Interviewer: The target is an acyl carrier protein from Lachnospiraceae: MKDVKGTIIRIIAEYLDKDESELSGASTFKEIGLDSLDIMELVMQMQEELDCEVQLSQNITTIDSLVELIENQSADQATA

The starting antibody Fv, numbered sequentially along each chain, is: VH: EVQLVESGGGLVKPGGSLKLSCAASGFDFEDQWMSWVRQSPEKRLEWVATIRSDGGSTYYPDSVKGRFTISRDNAKNTLYLQMSSLRSDDTAIYYCTRDNRFTGRMAYWGQGTILTVSS VL: DIVVTQSPKFMSTSAGDRVSITCKARQDIELYLNWYQQKPGQSPKLLIYRANRRHTGVPDRFTGSGSGTDFTLTISSVQSEDVADYFCQQAYKYPFTFGAGTKLELK

A model of the two together, with the target as the first chain:
């Protein structure tokens, strides 16, 4: 099972030139300096690394909300 | 703490060869894209080479393509630049940089190592 | 190759002044422009990335602006520690290219 939250935090930390310890699931994209264009680019990298497709919604504002979105959409893509 | 330490610079005659090293510490080297950037005596900055985190892709400007080879050893946390067919206009300080692959910015630079190409 | 042209090459100013340095790309590079500061005897240090984002620890008096072909680095109140060379760098595509630099001095 892929570590979705760990992967997302690692990619965002790399983008920001920060240590992963400086980020948390509660971090808002606004407070860490990411705009919608940043997030779209980062999601493309997350899709490649997590091997999934992600459709962004207007309601994502925190790292945890993005994690939840990707986890839910990844589960919907899995076959029984 | 991120540290990049270059070594291997020196005095070389035109047509000669030299290999530079950059020792990296304080971060997961195998996850990061790395570059070499040089600065001429006139203080001009020139990007020289970039290598992907796993070593799978390399990039060069035409000025050094075919003469310089960037490589990495992720087990030793070391970046290399093999230079051949050196010319006087290769004289510069050579910096190792850690790159951000998303924006091409270079937030971390070593102190540099000096290459002088002179007859 | 994408040529980026910096101006001015040399600037002499007084402490507290507002100064601007420009960087012009010969083609549209969107927001892929970075700014660096270099003090004598030191390696370059990143100031601004993606045209208008301050790198961590960079004072608020440094701001970047512009998009497309025309970019500006502004120092809103020059301090004595801002005496340095400044370089822009396009990162839109390889080969990455740097401007020729701007030397900032205090009177």
């Amino acid at each position: 099972m892929k570590d979705v939250k760990g992967t997302i935090i690692r990619i965002i930390a790399e983008y920001l030139d920060k240590d992963e310890s400086e980020l948390s699931g509660a971090s808002t994209f606004k407070e860490i300096g990411l705009d919608s264009l940043d997030i779209m680019e980062l999601v493309m990298q997350m899709q490649e690394e997590l091997d999934c497709e992600v459709q962004l919604s207007q309601n994502i504002t925190t790292i945890d909300s993005l994690v939840e979105l990707i986890e839910n959409q990844s589960a919907d893509q899995a076959t029984a | 703490e991120v540290q990049l330490v270059e070594s291997g610079g020196g005095l070389v005659k035109p047509g000669g060869s030299l290999k530079l090293s950059c020792a990296a510490s304080g971060f997961d080297f195998e996850d990061q894209w790395m570059s070499w950037v040089r600065q001429s005596p006139e203080k001009r900055l020139e990007w020289v080479a970039t290598i992907r985190s796993d070593g799978g892709s390399t990039y060069y400007p035409d000025s050094v393509k075919g003469r310089f080879t960037i490589s990495r050893d992720n087990a030793k946390n070391t970046l290399y630049l093999q230079m051949s067919s050196l010319r006087s206009d290769d004289t510069a300080i050579y910096y190792c940089t850690r790159d951000n692959r998303f924006t091409g910015r270079m937030a971390y630079w070593g102190q540099g190592t000096i290459l002088t190409v002179s007859s | 190759d994408i040529v980026v042209t910096q101006s001015p090459k040399f600037m002499s100013t007084s402490a507290g002044d507002r100064v601007s340095i420009t960087c012009k790309a010969r083609q549209d590079i969107e927001l892929y422009l970075n700014w660096y500061q270099q003090k004598p005897g030191q390696s370059p240090k990143l100031l601004i990335y993606r045209a208008n984002r301050r790198h961590t620890g960079v004072p608020d008096r440094f701001t970047g602006s512009g998009s497309g072909t025309d970019f500006t680095l502004t120092i809103s109140s020059v301090q004595s520690e801002d005496v340095a060379d400044y370089f822009c760098q396009q990162a839109y595509k390889y080969p990455f290219t740097f401007g020729a630099g701007t030397k900032l001095e205090l009177k």

What is the site like?

Designer: It is largely acidic. Target helices supply R10, I11, E14, Y15, L16, E20, L37, D38, L42, Q45 and E49, and loops add D17, K18, G33 and D35. Every structure and outcome here is a computed prediction, with nothing measured in a lab.

Interviewer: The first round is VH F102L, in CDR-H3. What happens?

Designer: The starting design, our initial template, has no reliable placement, so the phenylalanine's contacts are unknown. The modelled interaction gets weaker. The mutant's placement is also uncertain, leaving no contacts to explain why.

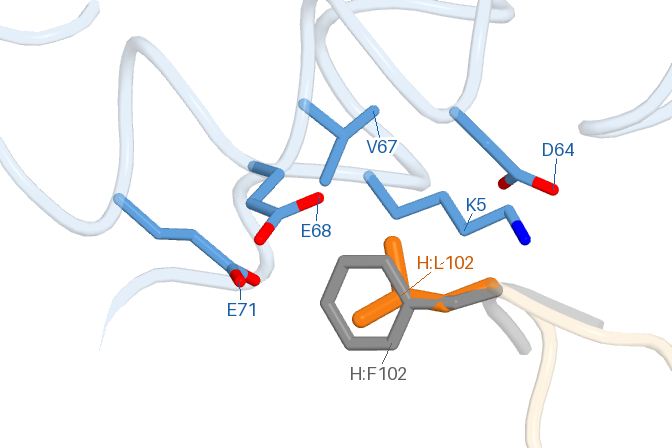
VH F102L, with the old binder laid onto the new pose, shows the old side chain in gray, the new in orange and target K5, D64, V67, E68 and E71 in blue. Throughout, dashed lines are the polar contacts of just the one model drawn; a bond that most other predictions lack is treated as absent in the text.

Interviewer: What about VH Q32R/R98W/T103V with VL framework mutation Y49H?

Designer: Again the old contacts are unknown. The predicted interaction weakens, with no trustworthy pose to interpret, and the template stays.

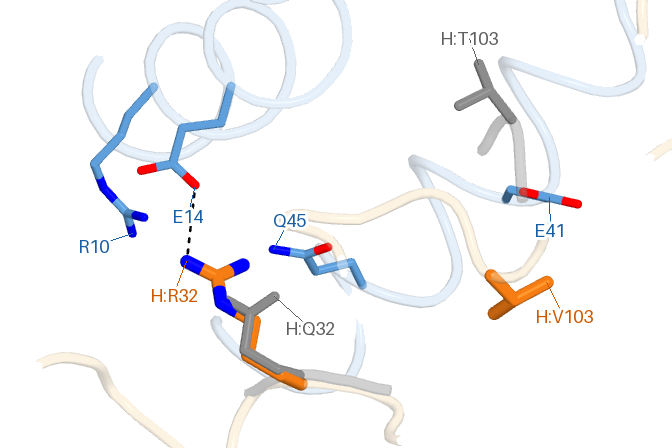
VH Q32R/T103V, old binder laid onto the new pose, with target R10, E14, E41 and Q45.

Interviewer: And VH A107S, in CDR-H3?

Designer: The alanine has no assignable partner. With serine the modelled interaction gets stronger, making this the template. Serine hydrogen-bonds to target D17, so its small hydroxyl may help settle the loop there.

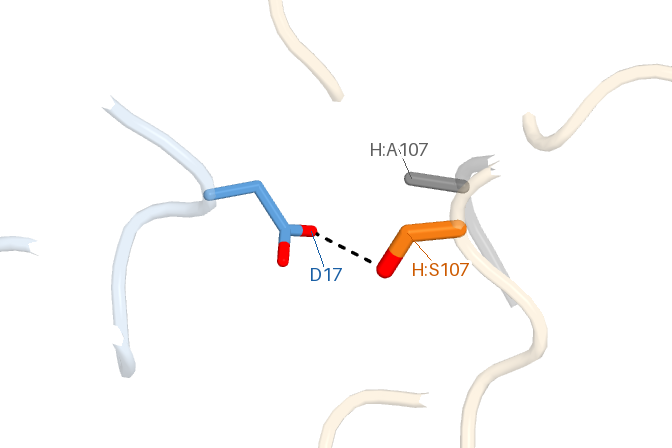
VH A107S with target D17.

Interviewer: How does VH R101K fare?

Designer: This CDR-H3 arginine forms salt bridges with target E14 and E49 and hydrogen-bonds to Q45. Predicted binding is weaker, so arginine stays. Lysine only grazes E14 and Q45, suggesting that charge alone cannot replace arginine's broad hydrogen-bonding tip.

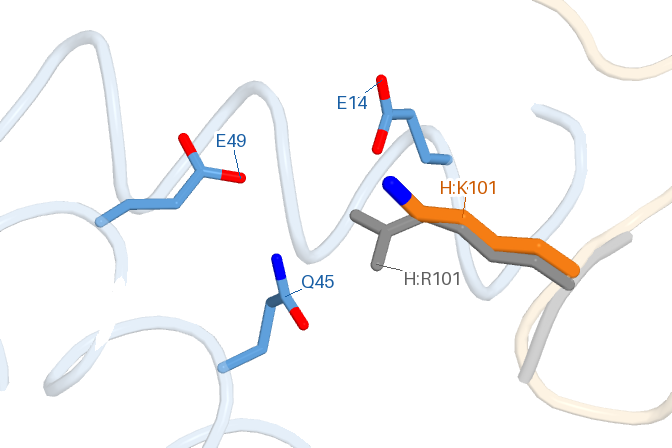
VH R101K with target E14, Q45 and E49.

Interviewer: What does VH D31R do in CDR-H1?

Designer: The aspartate just brushes target E14. The modelled interaction is essentially unchanged, and the template stands. Arginine lies against target R10, where repulsion may cancel the added packing.

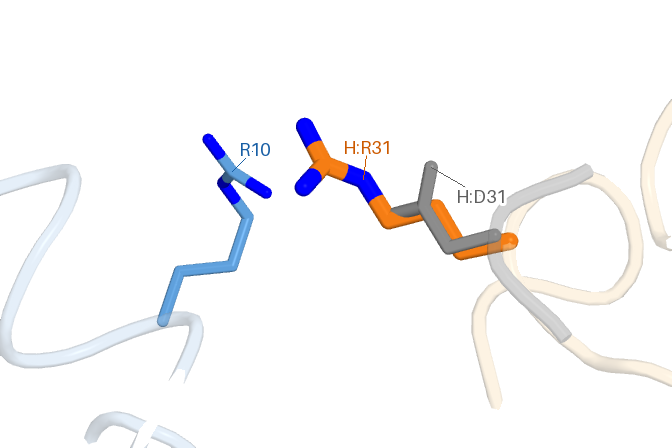
VH D31R with target R10.

Interviewer: And VH D31R/R52T together with VL R53K/F96W?

Designer: VH D31 brushes target E14, while VL R53, in CDR-L2, rests on target D35 and pairs with D35 and D38. VH R52 and VL F96 lack steady contacts. The predicted interaction strengthens, and all these mutations enter the template. VH R31, still against target R10, now forms a salt bridge with E20. VL K53 keeps the aspartate pairings, and the others remain without steady contacts. The E20 bridge may help, but D31R alone changes little, so credit belongs to the combination.

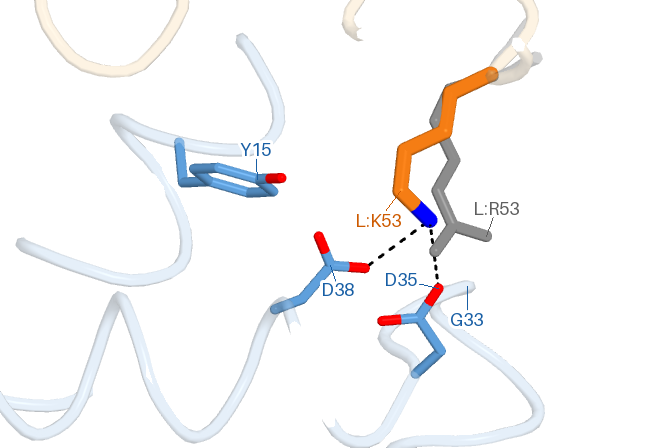
VL R53K with target Y15, G33, D35 and D38.

Interviewer: What comes of VH S107D/Y108I?

Designer: The serine hydrogen-bonds to target D17, which the tyrosine skims. The modelled interaction becomes much weaker, without a dependable pose, and the pair is dropped. An aspartate facing D17 would plausibly be repelled, though the isoleucine may contribute.

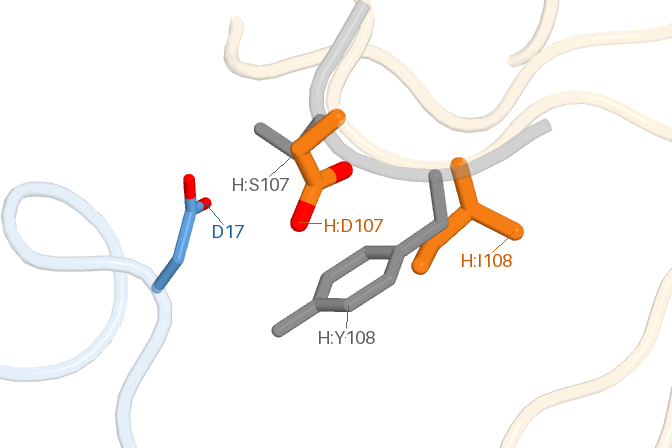
VH S107D/Y108I with target D17.

Interviewer: Suppose CDR-H3 takes VH R98S/T103I/R105Y/S107F.

Designer: VH R98 and R105 form salt bridges with target D17, and VH S107 hydrogen-bonds to it. VH T103 rests on target Y15, whose backbone bonds to VH R105. Predicted binding weakens greatly, so the template holds. The placement becomes uncertain, probably because D17 loses its charged and polar partners together.

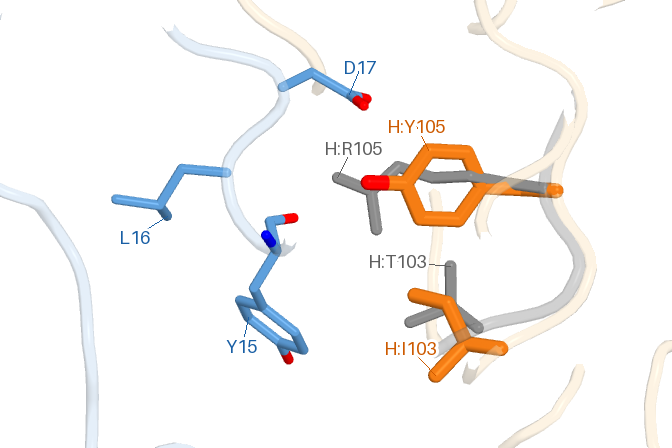
VH R105Y/T103I, laid onto the earlier design's pose, with target Y15, L16 and D17.

Interviewer: And VH F102V alone?

Designer: The ring nestles against target E14, Y15, L42 and Q45. Valine leaves the modelled interaction far weaker and is discarded. No reliable pose remains. Since leucine also loses ground here, this patch seems to need a broad ring that smaller aliphatic side chains cannot replace.

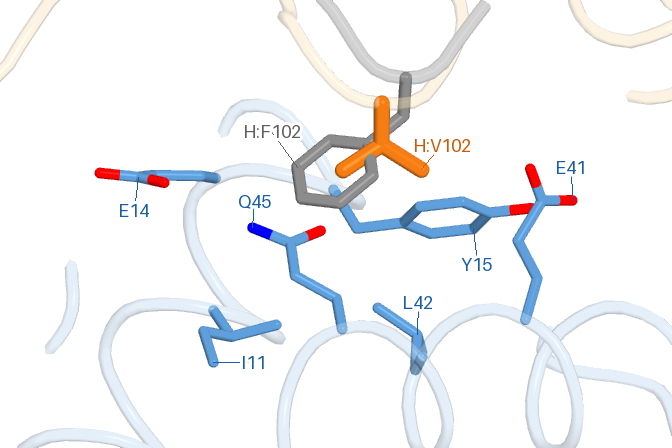
VH F102V with target I11, E14, Y15, E41, L42 and Q45.

Interviewer: What about VH Y108W with VL K53R?

Designer: The tyrosine skims target D17, and the lysine pairs with target D35 and D38. The predicted interaction gets weaker, and neither mutation is kept. Tryptophan still only skims D17, while arginine keeps the pairings and bonds to the target G33 backbone. Elsewhere, VH R31 loses its bridge to target E20, which may outweigh that gain.

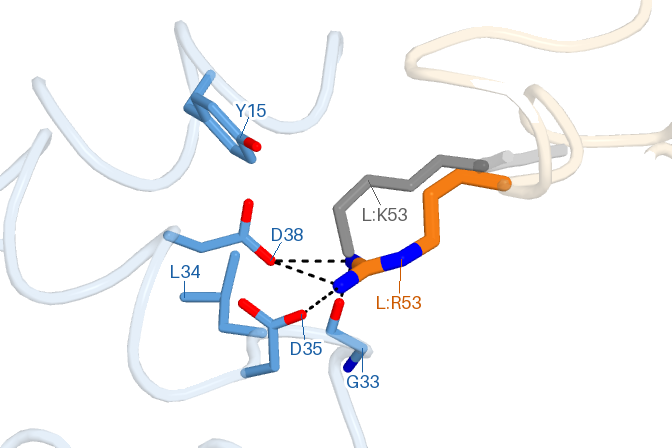
VL K53R with target Y15, G33, L34, D35 and D38.

Interviewer: How does the round with VH R101Y/F102L/T103K/Y108T go?

Designer: On the target, the arginine engages E14 and Q45, the phenylalanine covers the patch around Y15 and L42, the threonine meets Y15, and the tyrosine grazes D17. A much weaker modelled interaction results, leaving the template in place. The mutant cannot be placed reliably. That fits the single mutations at VH 101 and 102, though blame cannot be divided.

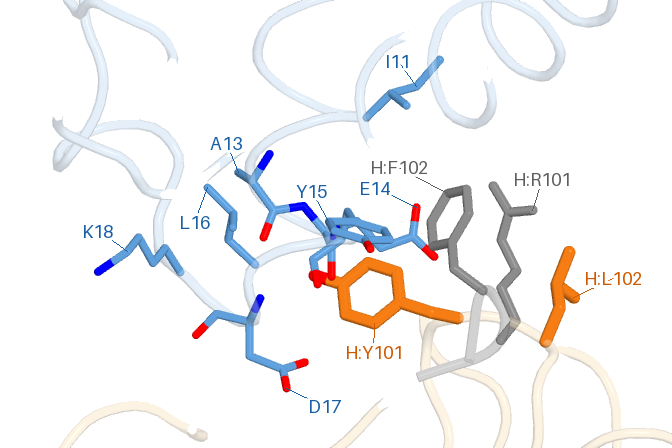
VH R101Y/F102L, laid onto the earlier design's pose, with target residues including I11, E14, Y15 and D17.

Interviewer: And VH Q32L/D99T?

Designer: Neither old residue, in CDR-H1 and CDR-H3 respectively, touches the target consistently. Predicted binding grows stronger, and both mutations join the template. Leucine leans on target E14, while threonine has no steady partner. Added packing could help, as could removing a negative charge when the target is acidic, but this round cannot separate them.

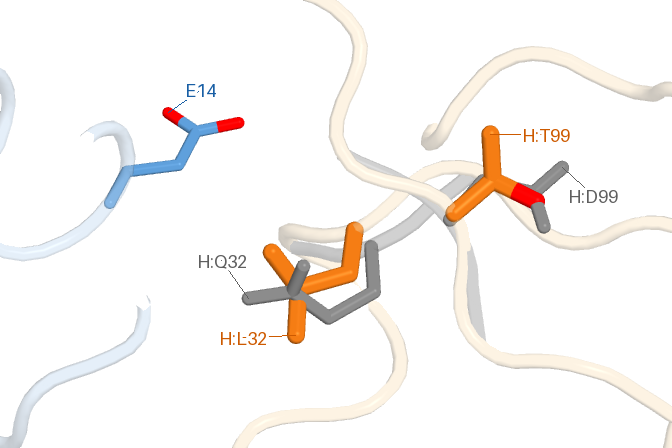
VH Q32L/D99T with target E14.

Interviewer: What follows from VH R31G/R98K/N100Y with VL R50I?

Designer: VH R31 contacts target R10 and E20, VH R98 pairs with target D17, and VL R50 with target D38. VH N100 hydrogen-bonds to target D17 and the backbone of E14 and Y15. The modelled interaction weakens sharply, and the set is dropped. No clear pose survives, perhaps because polar anchors are disturbed across the site.

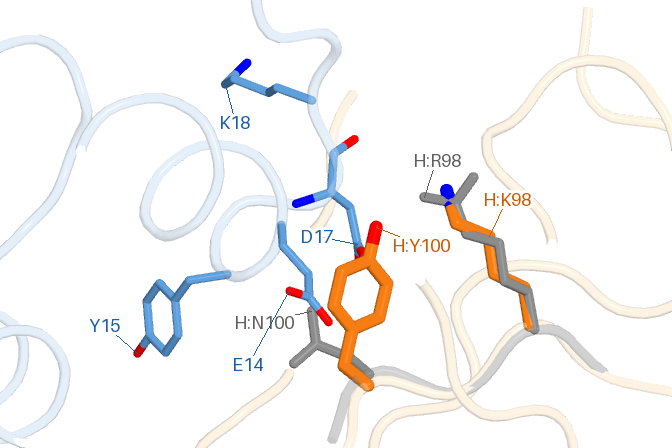
VH N100Y/R98K, laid onto the earlier design's pose, with target E14, Y15, D17 and K18.

Interviewer: And VH R31E/M106F/S107A with VL E30G?

Designer: The arginine contacts target R10 and E20, the serine bonds to target D17, and the others lack steady partners. The predicted interaction is weaker, so the template remains. VH E31 sits near like-charged target E20, and alanine hardly reaches D17, which also loses its VH R98 bridge and VL H55 packing. Both repulsion and a looser hold on D17 may matter.

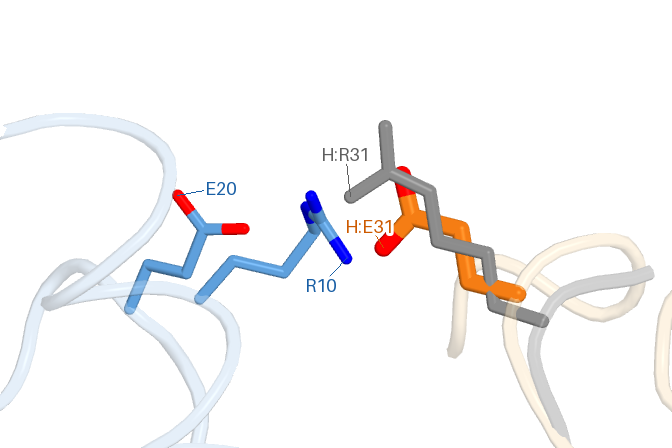
VH R31E with target R10 and E20.

Interviewer: What does VL H55Y do?

Designer: This CDR-L2 histidine rests against target D17. Modelled binding stays about level, and histidine is retained. Tyrosine keeps that packing and adds a hydrogen bond to D17. VH F102 gains contact with target I11, while VH R31 stops packing against target R10, so the changes may balance out.

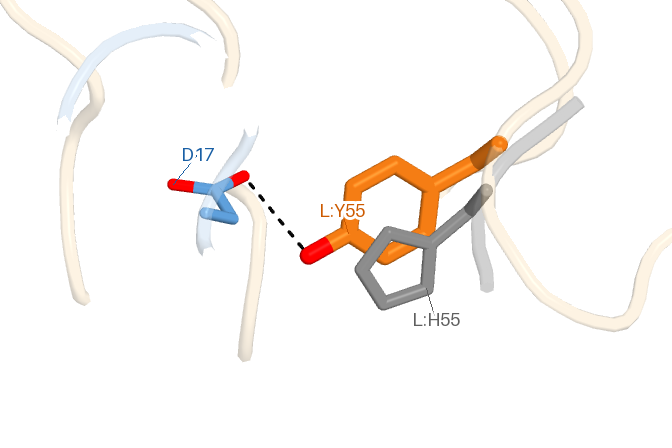
VL H55Y with target D17.

Interviewer: How about VH R101Y/F102Y/S107E with VL R50F?

Designer: VH R101 engages target E14 and Q45, VH F102 covers its patch, VH S107 bonds to target D17, and VL R50 pairs with target D38. The modelled interaction gets far weaker, and none is kept. The pose is unresolved, but losing arginines and bringing an acid toward D17 probably suits this negative surface poorly.

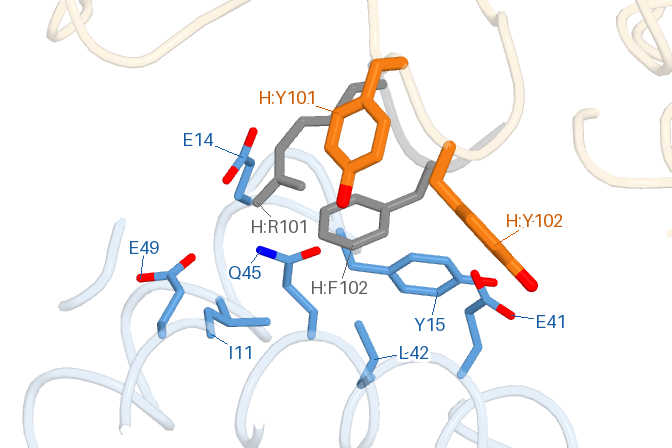
VH F102Y/R101Y, laid onto the earlier design's pose, with target residues including E14, Y15, L42 and Q45.

Interviewer: Which design comes out best?

Designer: The one carrying VH D31R/Q32L/R52T/D99T/A107S and VL R53K/F96W. Its predicted interaction is far stronger than the starting design's, with moderate confidence in the interface.

Its sequence is: VH: EVQLVESGGGLVKPGGSLKLSCAASGFDFERLWMSWVRQSPEKRLEWVATITSDGGSTYYPDSVKGRFTISRDNAKNTLYLQMSSLRSDDTAIYYCTRTNRFTGRMSYWGQGTILTVSS VL: DIVVTQSPKFMSTSAGDRVSITCKARQDIELYLNWYQQKPGQSPKLLIYRANKRHTGVPDRFTGSGSGTDFTLTISSVQSEDVADYFCQQAYKYPWTFGAGTKLELK

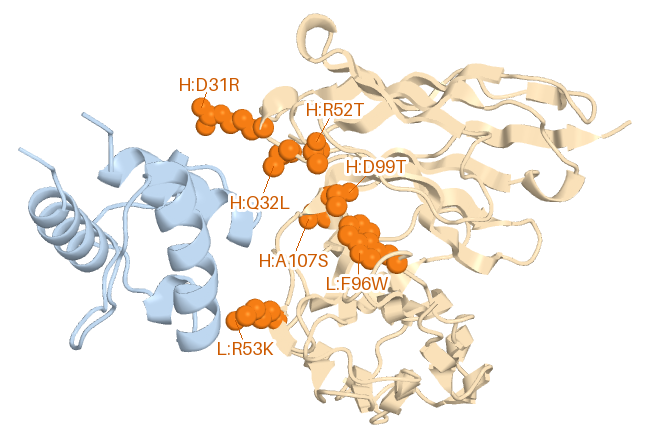
The whole final complex, with the target pale blue, the binder pale orange and side chains that differ from the start as orange spheres.

Interviewer: So what does this target want from a binder?

Designer: The predictions favor positive charges and hydrogen-bond donors around an aromatic anchor. CDR-H3 carries most of the interface, with phenylalanine at VH 102 against target Y15 and L42, and arginine at VH 101 for target E14 and Q45. VH R98, N100, R105 and a small hydroxyl at 107 surround target D17. Single mutations support the choices at VH 101, 102 and 107 most directly.

At the edges, VL R50 and K53 meet target D38, VH R31 reaches target E20, and VH L32 lies against target E14, though support for these comes only from combinations. The predictions argue against shrinking the ring at VH 102, substituting lysine at VH 101, stripping away the contacting arginines, or pointing acids at target D17 and E20.